# Substitutions in a minibinder against a DUF6950 protein

The starting design is a helical minibinder of 92 residues, and its target is a DUF6950 domain-containing protein from Alphaproteobacteria.

Target: MTRLPHWESKLADWQQAAFGRPFSWGDADCCLTVCDGLLAITGIDPAASFRGNYKTKRGAYAALKRFAGGGLAETVEKITGDLGWPEVPRLTARRGDVGLVDSDLGEALAICVGPKWAVQGEKGLVFLSIKAGLRAWRV

Starting design: MREAYDEMLAIMENFVREGLSKSQLKRDVRQHLDAIKNKYGLTSAQVNFQFNEAAILIDSIDDDDSPQDVEYLLQNIVNLFYDLLVQFVRQQ

Folding the sequences together gives this model.
Amino acid sequence: MTRLPHWESKLADWQQAAFGRPFSWGDADCCLTVCDGLLAITGIDPAASFRGNYKTKRGAYAALKRFAGGGLAETVEKITGDLGWPEVPRLTARRGDVGLVDSDLGEALAICVGPKWAVQGEKGLVFLSIKAGLRAWRV
Amino acid sequence: MREAYDEMLAIMENFVREGLSKSQLKRDVRQHLDAIKNKYGLTSAQVNFQFNEAAILIDSIDDDDSPQDVEYLLQNIVNLFYDLLVQFVRQQ
């Protein structure tokens, strides 16, 4: 089991803490906000190899390219493969699973908080329908 | 809670086997959710929360969904009831 004891409350605590946190490259962005949630519920930081290594949009994409040879989709494929999180049909996503969505701010990681995807928006978390998931992985 | 889980499985199996319409499926699942909520819904905030999740999932089914996607949404709902069953056994 990848998840920590009481991961449900840890996810809820993450959601409360992240809810109103504004977007900031290298801090609360399309990747790191969700990686914070995954760290909270598993004890493993999926962003360990690139957290702290960029402060700008260009720096972020450069870091992902070095890490995974591509963009966010390649990055999540590498993270989930390295951590043993299998891809699952997108509509079977459950609380604590990680996904890839196409948000108003572009492609982004998401964490499932019920039958909705929580994703970093401009002023805090936004919530998208389970159907907005492009791909999903079982955490 | 075992009966609630078994009945949800039966609804899913009947949909697949009998080729029921999406409207009939949604009606059957909603009726089951209402019945279980009446039996258990005032006993636990967690039961109410998971029933609301299931309701959101069943309500999301629309005309554009393929049969495979409907089956995936039903699998998600069944998994929610399995989690409820495990939680009730541990708390009883």

The binder sits mainly on target loops. Its helix 3 lays Glu53, Ile56 and Leu57 against target Pro115, while helix 4 runs along the target from Pro89 to Arg94. Acidic binder side chains form salt bridges with target Arg90, Arg94, Arg95 and Lys131.

All structures and effects on binding here are a model's plausible guesses, not measurements. Each variant is made from, and compared with, the best so far, called the working design. Substitutions are always in the binder.

## 1. I61T/L73I

How does I61T/L73I compare with the start?

Prediction: It scores far below, with no reliable pose. In the start, loop residue Ile61 grazes target Lys131, and Leu73 in helix 4 packs against target Leu91. Isoleucine branches closer to the backbone and may fit there less well, though the polar Thr61 could also be responsible.

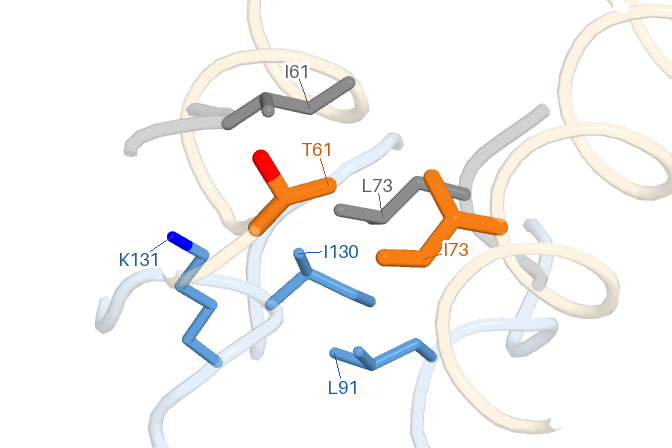
L73I and I61T overlaid on the earlier pose, with old side chains gray, new ones orange and target Leu91, Ile130 and Lys131 blue. Dashes in these pictures mark polar contacts in a single prediction; a bond that most other predictions lack is treated as absent in the text.

## 2. Y72F/D83E

What does Y72F/D83E do in helix 4?

Prediction: It underperforms badly in silico and finds no dependable placement. Tyr72 rests on target Pro89 and Thr92, and Asp83 pairs with target Arg94. Losing a hydroxyl and lengthening an acid are modest changes, and their effects cannot be separated here.

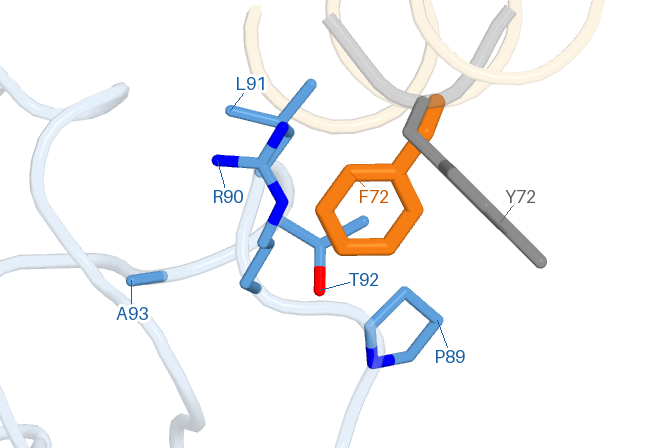
Y72F overlaid on the earlier pose, near target Pro89, Leu91 and Thr92.

## 3. S60D/N79D

What follows from adding two acids with S60D/N79D?

Prediction: The variant scores far above the start and becomes the working design. Asp60 in helix 3 keeps serine's backbone hydrogen bond with target Lys131 and adds a hydrogen bond to target Ser129. Asp79 gives up asparagine's packing on target Arg94.

Elsewhere, binder Leu57, Leu80 and Gln87 gain packing on target Ile130, Pro115 and Glu8, respectively, while Phe49 leaves target Arg95 and Asp62 loses its salt bridge to target Lys131. Asp60's new bond is a plausible cause of the gain, but added negative charge at either position may suit this basic surface.

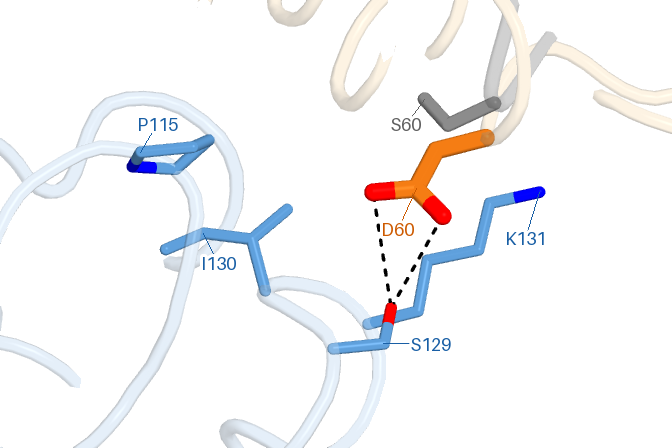
S60D beside target Ser129, Ile130 and Lys131.

## 4. D65A/L84A

How does the design respond to D65A/L84A?

Prediction: It scores far below the working design, and its pose becomes uncertain. Alanine cannot make loop residue Asp65's salt bridge with target Lys131. Leu84 only brushes target Arg95, so the lost charge pair is the more obvious suspect.

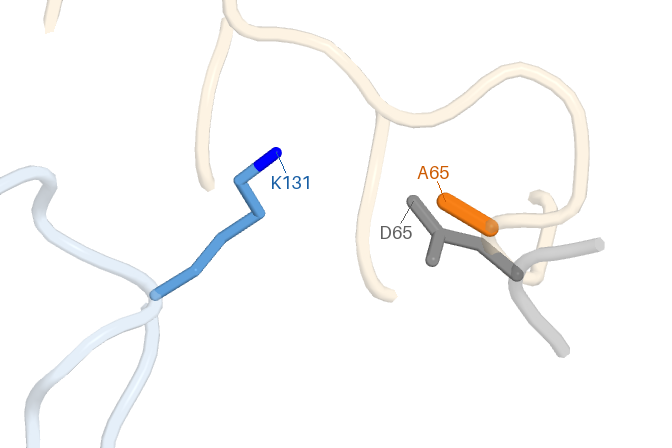
D65A beside target Lys131.

## 5. D6N/D60E/D62E/E71K

Where does D6N/D60E/D62E/E71K stand?

Prediction: It underperforms in silico. Glu60 keeps aspartate's hydrogen bonds and adds packing on target Ile130, position 62 remains marginal, and positions 6 and 71 make no lasting target contact. Binder Glu53 gains packing on target Arg95 and Gly114, but Leu80 leaves target Pro115 and Gln87 loses target Glu8 and Arg95. The longer Glu60 may displace helix 4, or the reduced negative charge may matter.

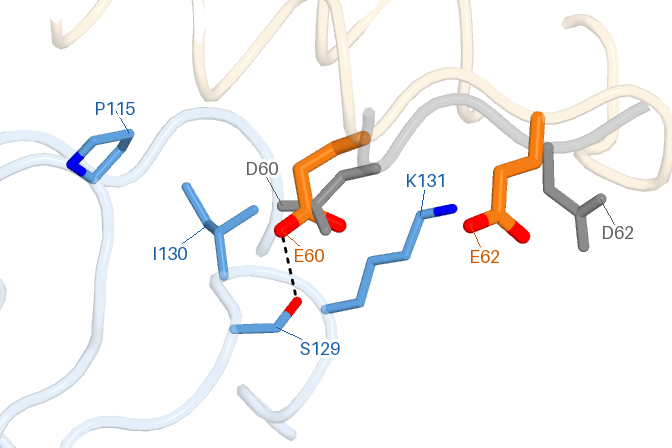
D60E and D62E near target Ser129, Ile130 and Lys131.

## 6. L57I/Y72F/L73F/Q87E

What comes of L57I/Y72F/L73F/Q87E?

Prediction: It scores far below, without a credible pose. The substitutions reshape Leu57 against target Pro115 and Ile130, and both Tyr72 and Leu73 against target Leu91. They also put an acid at position 87, where glutamine touches target Glu8. Altered packing and charge repulsion are both possible causes.

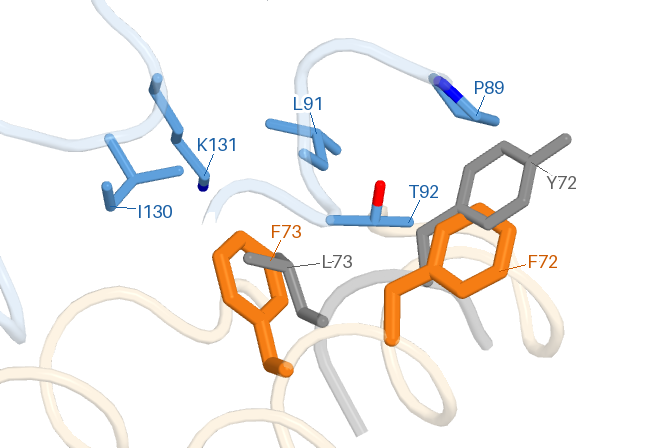
Y72F and L73F near target Pro89, Leu91 and Thr92.

## 7. E53K/D69E

What is the effect of E53K/D69E?

Prediction: A large drop puts it below the working design, with no settled placement. Glu53 packs on target Pro115, and Asp69 on target Leu91. Lysine may be repelled by nearby target Arg95, while glutamate may be too long for position 69.

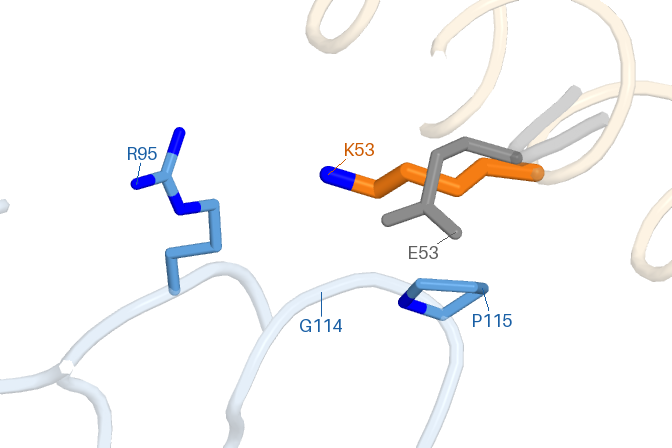
E53K overlaid on the earlier pose, near target Arg95, Gly114 and Pro115.

## 8. E53D/L84M

How does E53D/L84M compare?

Prediction: It scores about level and is not carried forward. Asp53 still packs on target Pro115, and flexible Met84 turns a glancing contact with target Arg95 into packing. Binder Leu80 gains target Gly114 while Asn76 loses its packing on target Thr92, so gains and losses may cancel.

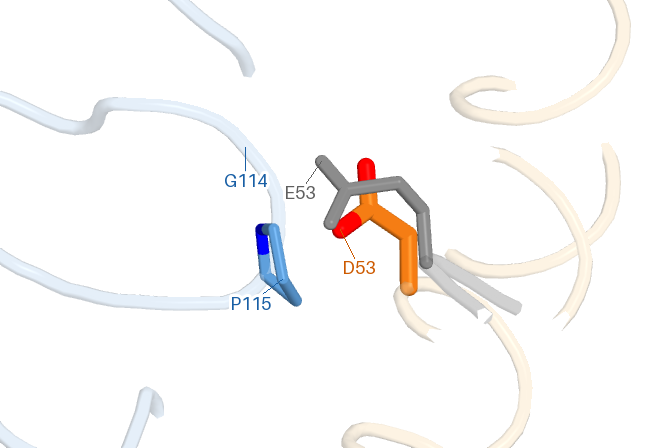
E53D beside target Gly114 and Pro115.

## 9. D69M/L84H

What happens with D69M/L84H in helix 4?

Prediction: It underperforms by a wide margin in silico. Met69 keeps the contact with target Leu91 and also reaches target Lys131, while His84 only skims target Arg95, as leucine does. The pose shifts: binder Tyr72 trades target Pro89 for Ala93 and Ile130, Leu57 leaves target Ile130, and Leu73 leaves target Leu91. Methionine's extra reach may come at the expense of that leucine packing.

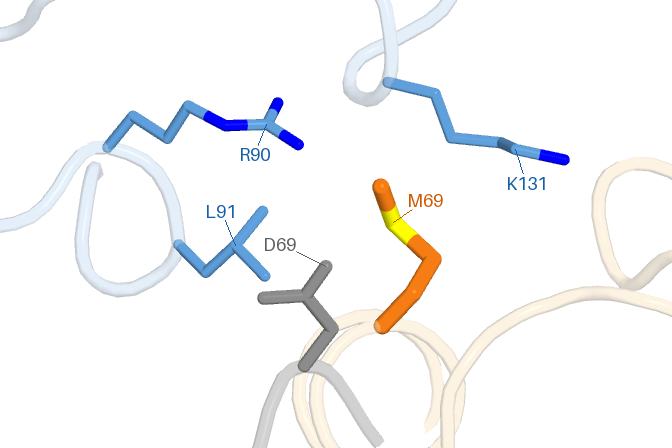
D69M near target Arg90, Leu91 and Lys131.

## 10. D60P/I61L/Y72K/L84S

How does D60P/I61L/Y72K/L84S fare?

Prediction: It scores far below, and no trustworthy pose emerges. Proline removes the side chain that bonds to target Ser129 and may distort the end of helix 3. Lysine replaces the ring lying on target Pro89, Leu91 and Thr92. Positions 61 and 84 hardly meet the target, but cannot be ruled out.

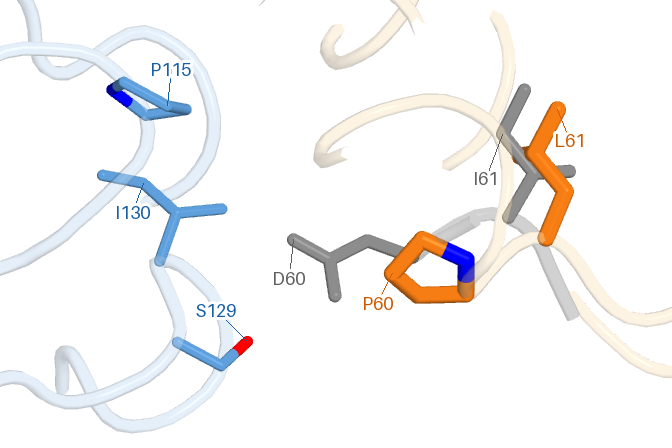
D60P and I61L overlaid on the earlier pose, near target Pro115, Ser129 and Ile130.

## 11. E53V/D69L

What does exchanging acids for hydrophobic residues in E53V/D69L do?

Prediction: The variant underperforms heavily in silico and lacks a reliable pose. Although Glu53 and Asp69 pack on nonpolar target Pro115 and Leu91, both lie near target arginines, which may favor their negative charge.

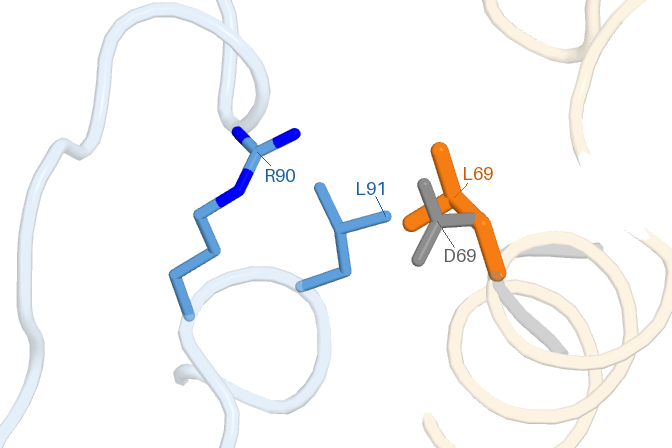
D69L overlaid on the earlier pose, beside target Arg90 and Leu91.

## 12. D65Q/L84V

What results from D65Q/L84V?

Prediction: It lands far below the working design, its placement uncertain. Glutamine is polar but cannot replace Asp65's salt bridge with target Lys131. This echoes variant 4, though both also shrink Leu84 near target Arg95.

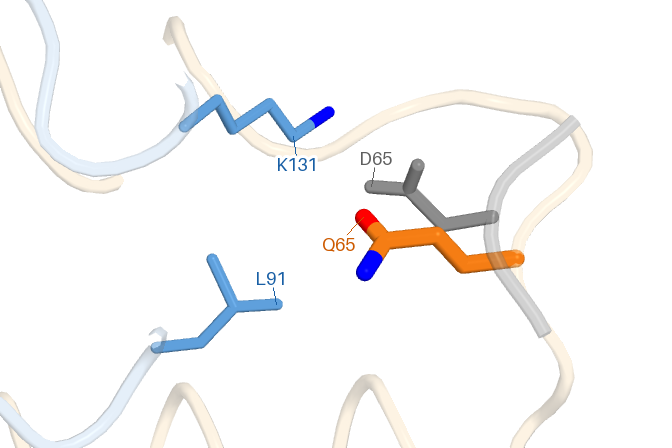
D65Q overlaid on the earlier pose, near target Leu91 and Lys131.

## 13. A55V/V70I/Y72D/N76G

How does A55V/V70I/Y72D/N76G compare?

Prediction: It outperforms in silico and becomes the working design. Asp72 keeps tyrosine's contacts with target Leu91 and Thr92 but loses Pro89. Gly76 gives up asparagine's packing on target Thr92 and its hydrogen bonds to the backbone of target Leu91 and Ala93. Positions 55 and 70 remain off the interface.

Further along helix 4, Asp79 now packs on target Arg94, and Leu80 on target Arg95 and Gly114. Smaller side chains may let the helix settle closer, and the added acid may help, but no substitution is tested alone.

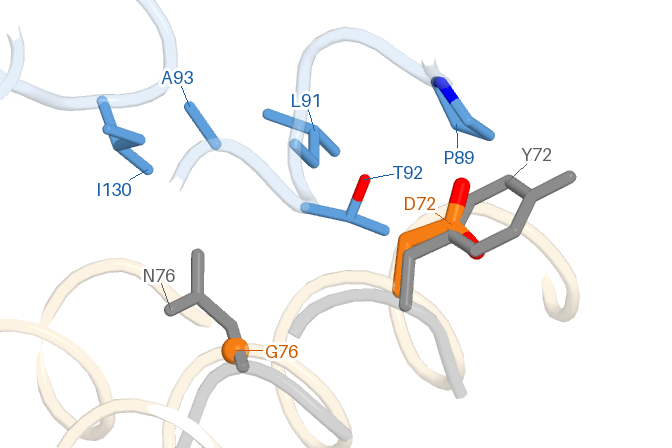
Y72D and N76G near target Leu91, Thr92 and Ala93.

## 14. I56Y/I61M/D62Q/Q87K

What does I56Y/I61M/D62Q/Q87K do?

Prediction: It scores far below the new working design, with no convincing pose. Tyrosine may crowd the spot where Ile56 meets target Pro115 and Lys116. Lys87 brings positive charge to where glutamine hydrogen-bonds with target Arg95. Ile61 and Asp62 only graze target Lys131, so their part is unclear.

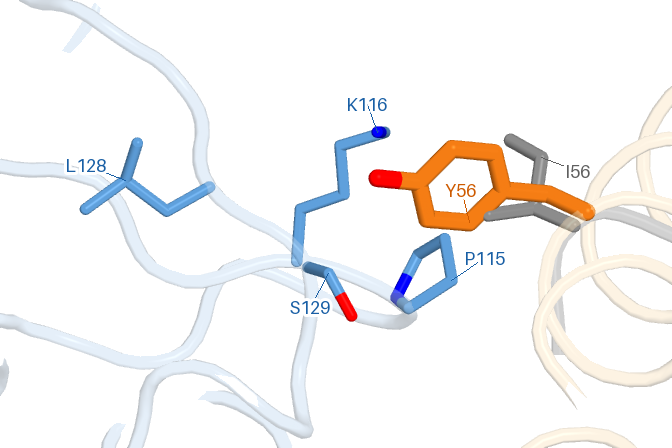
I56Y overlaid on the earlier pose, beside target Pro115 and Lys116.

## 15. D62N/D79E/D83E/R90I

Where does D62N/D79E/D83E/R90I stand?

Prediction: It underperforms sharply in silico. Glu79 gains a salt bridge to target Arg94, but Glu83 loses aspartate's bridge to that residue and makes only faint contacts. Replacing the binder's Arg90 removes its bridge to target Glu8, while position 62 stays marginal. The new pairing apparently cannot offset the losses.

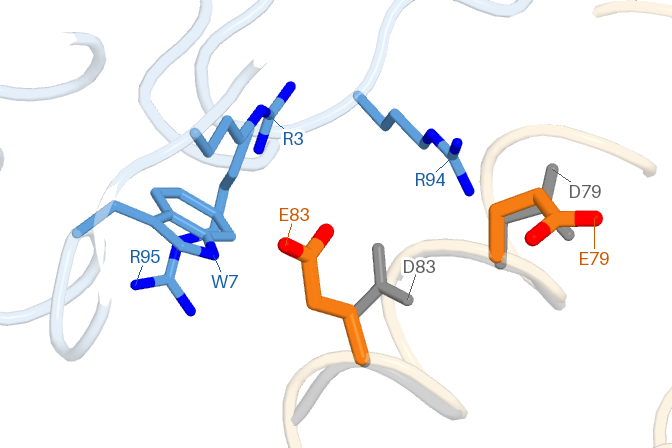
D83E and D79E near target Arg3, Trp7, Arg94 and Arg95.

## 16. E53D/D69R

What follows from E53D/D69R?

Prediction: It scores far below and has no dependable pose. In the working design, Asp69 packs on target Leu91 and pairs with target Arg90, which an arginine would be expected to repel. E53D, at target Pro115, is tolerated in variant 8, making D69R the likelier cause.

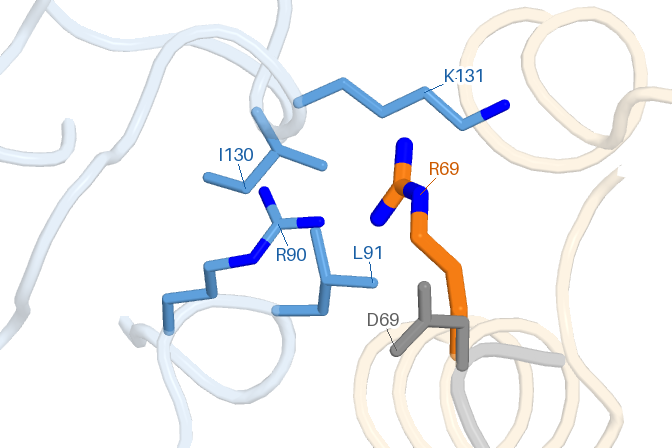
D69R overlaid on the earlier pose, near target Arg90, Leu91 and Lys131.

## 17. L57I/D79E

How does L57I/D79E fare?

Prediction: It falls far below the working design. Ile57 keeps target Pro115 but loses leucine's contact with target Ile130. Glu79 adds a salt bridge to target Arg94 while binder Asp83 loses its own, suggesting that the two acids compete.

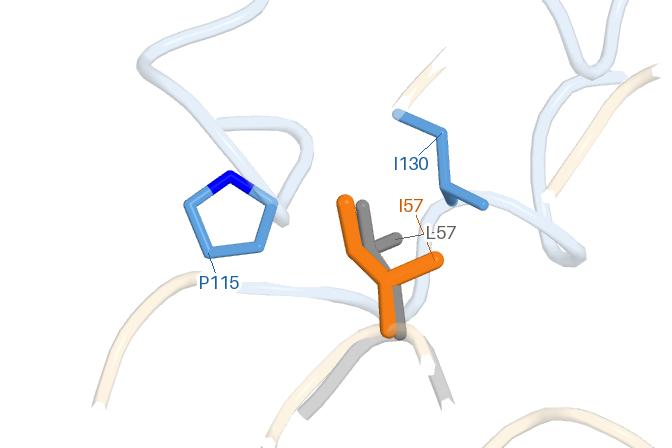
L57I beside target Pro115 and Ile130.

## 18. F15W/I56M/L57I/D79N

What comes of F15W/I56M/L57I/D79N?

Prediction: In silico, it underperforms by a large margin. Met56 loses isoleucine's packing on target Pro115 and Lys116, and Ile57 again misses target Ile130. Asn79 still rests on target Arg94, and position 15 stays off the interface. Thinner packing along helix 3 is a plausible explanation.

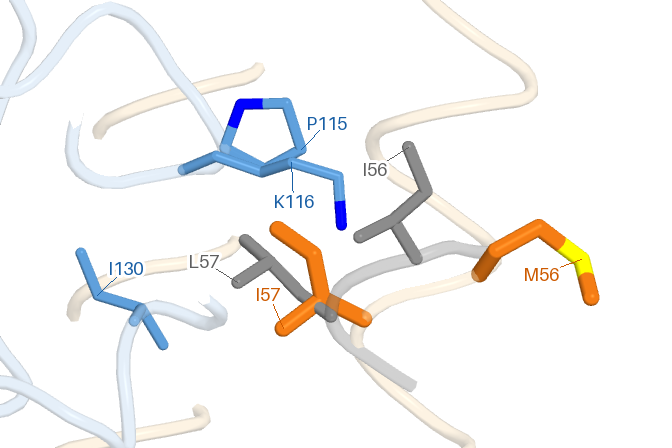
L57I and I56M near target Pro115, Lys116 and Ile130.

## 19. E53H/L57I

What is the effect of E53H/L57I?

Prediction: It scores far below. Both new residues still pack on target Pro115, but His53 lacks glutamate's charge and Ile57 loses target Ile130. That recurring loss suggests leucine's reach matters, although L57I is never tested alone.

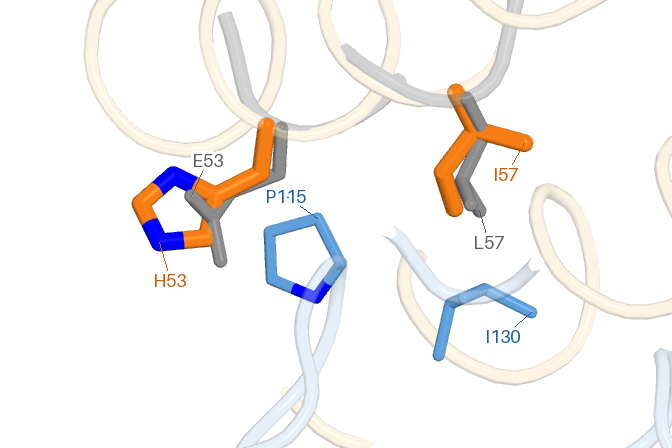
L57I and E53H near target Pro115 and Ile130.

## What this target wants

The best design is variant 13, carrying A55V/S60D/V70I/Y72D/N76G/N79D. It scores far above the start, with a confidently predicted interface.

Final design: MREAYDEMLAIMENFVREGLSKSQLKRDVRQHLDAIKNKYGLTSAQVNFQFNEAVILIDDIDDDDSPQDIEDLLQGIVDLFYDLLVQFVRQQ

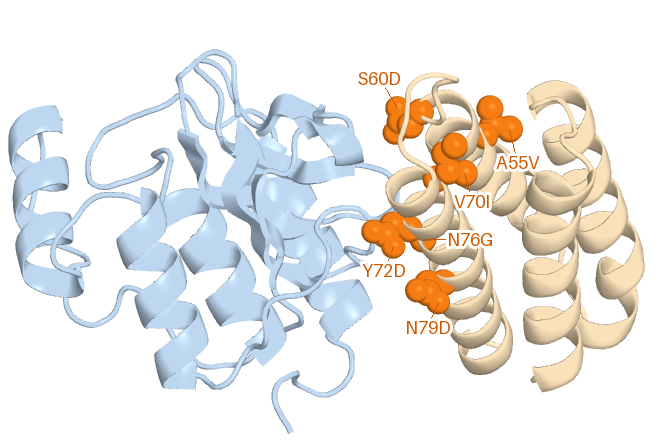
The final complex, with the target pale blue, the binder pale orange and side chains that differ from the start as orange spheres.

The predictions favor aliphatic packing surrounded by acids. In the binder, Ile56, Leu57 and Leu80 cover target Pro115, with Leu57 also reaching target Ile130, and Leu73 meets target Leu91. Short acids are favored at binder position 60, bonding to target Ser129, and at 65, 69 and 83, pairing with target Lys131, Arg90 and Arg94, respectively. Position 53 accepts either acid. Binder Asp72 and Gly76 together suit the loop around target Thr92, Asp79 rests on target Arg94, and binder Gln87 and Arg90 engage target Glu8.

The predictions disfavor removing or reversing the charge at 53, 65 or 69, lengthening the aspartates at 60, 69, 79 or 83, and reshaping the side chains at 56, 57 or 73. Since every variant combines substitutions, these preferences remain inferences about individual positions.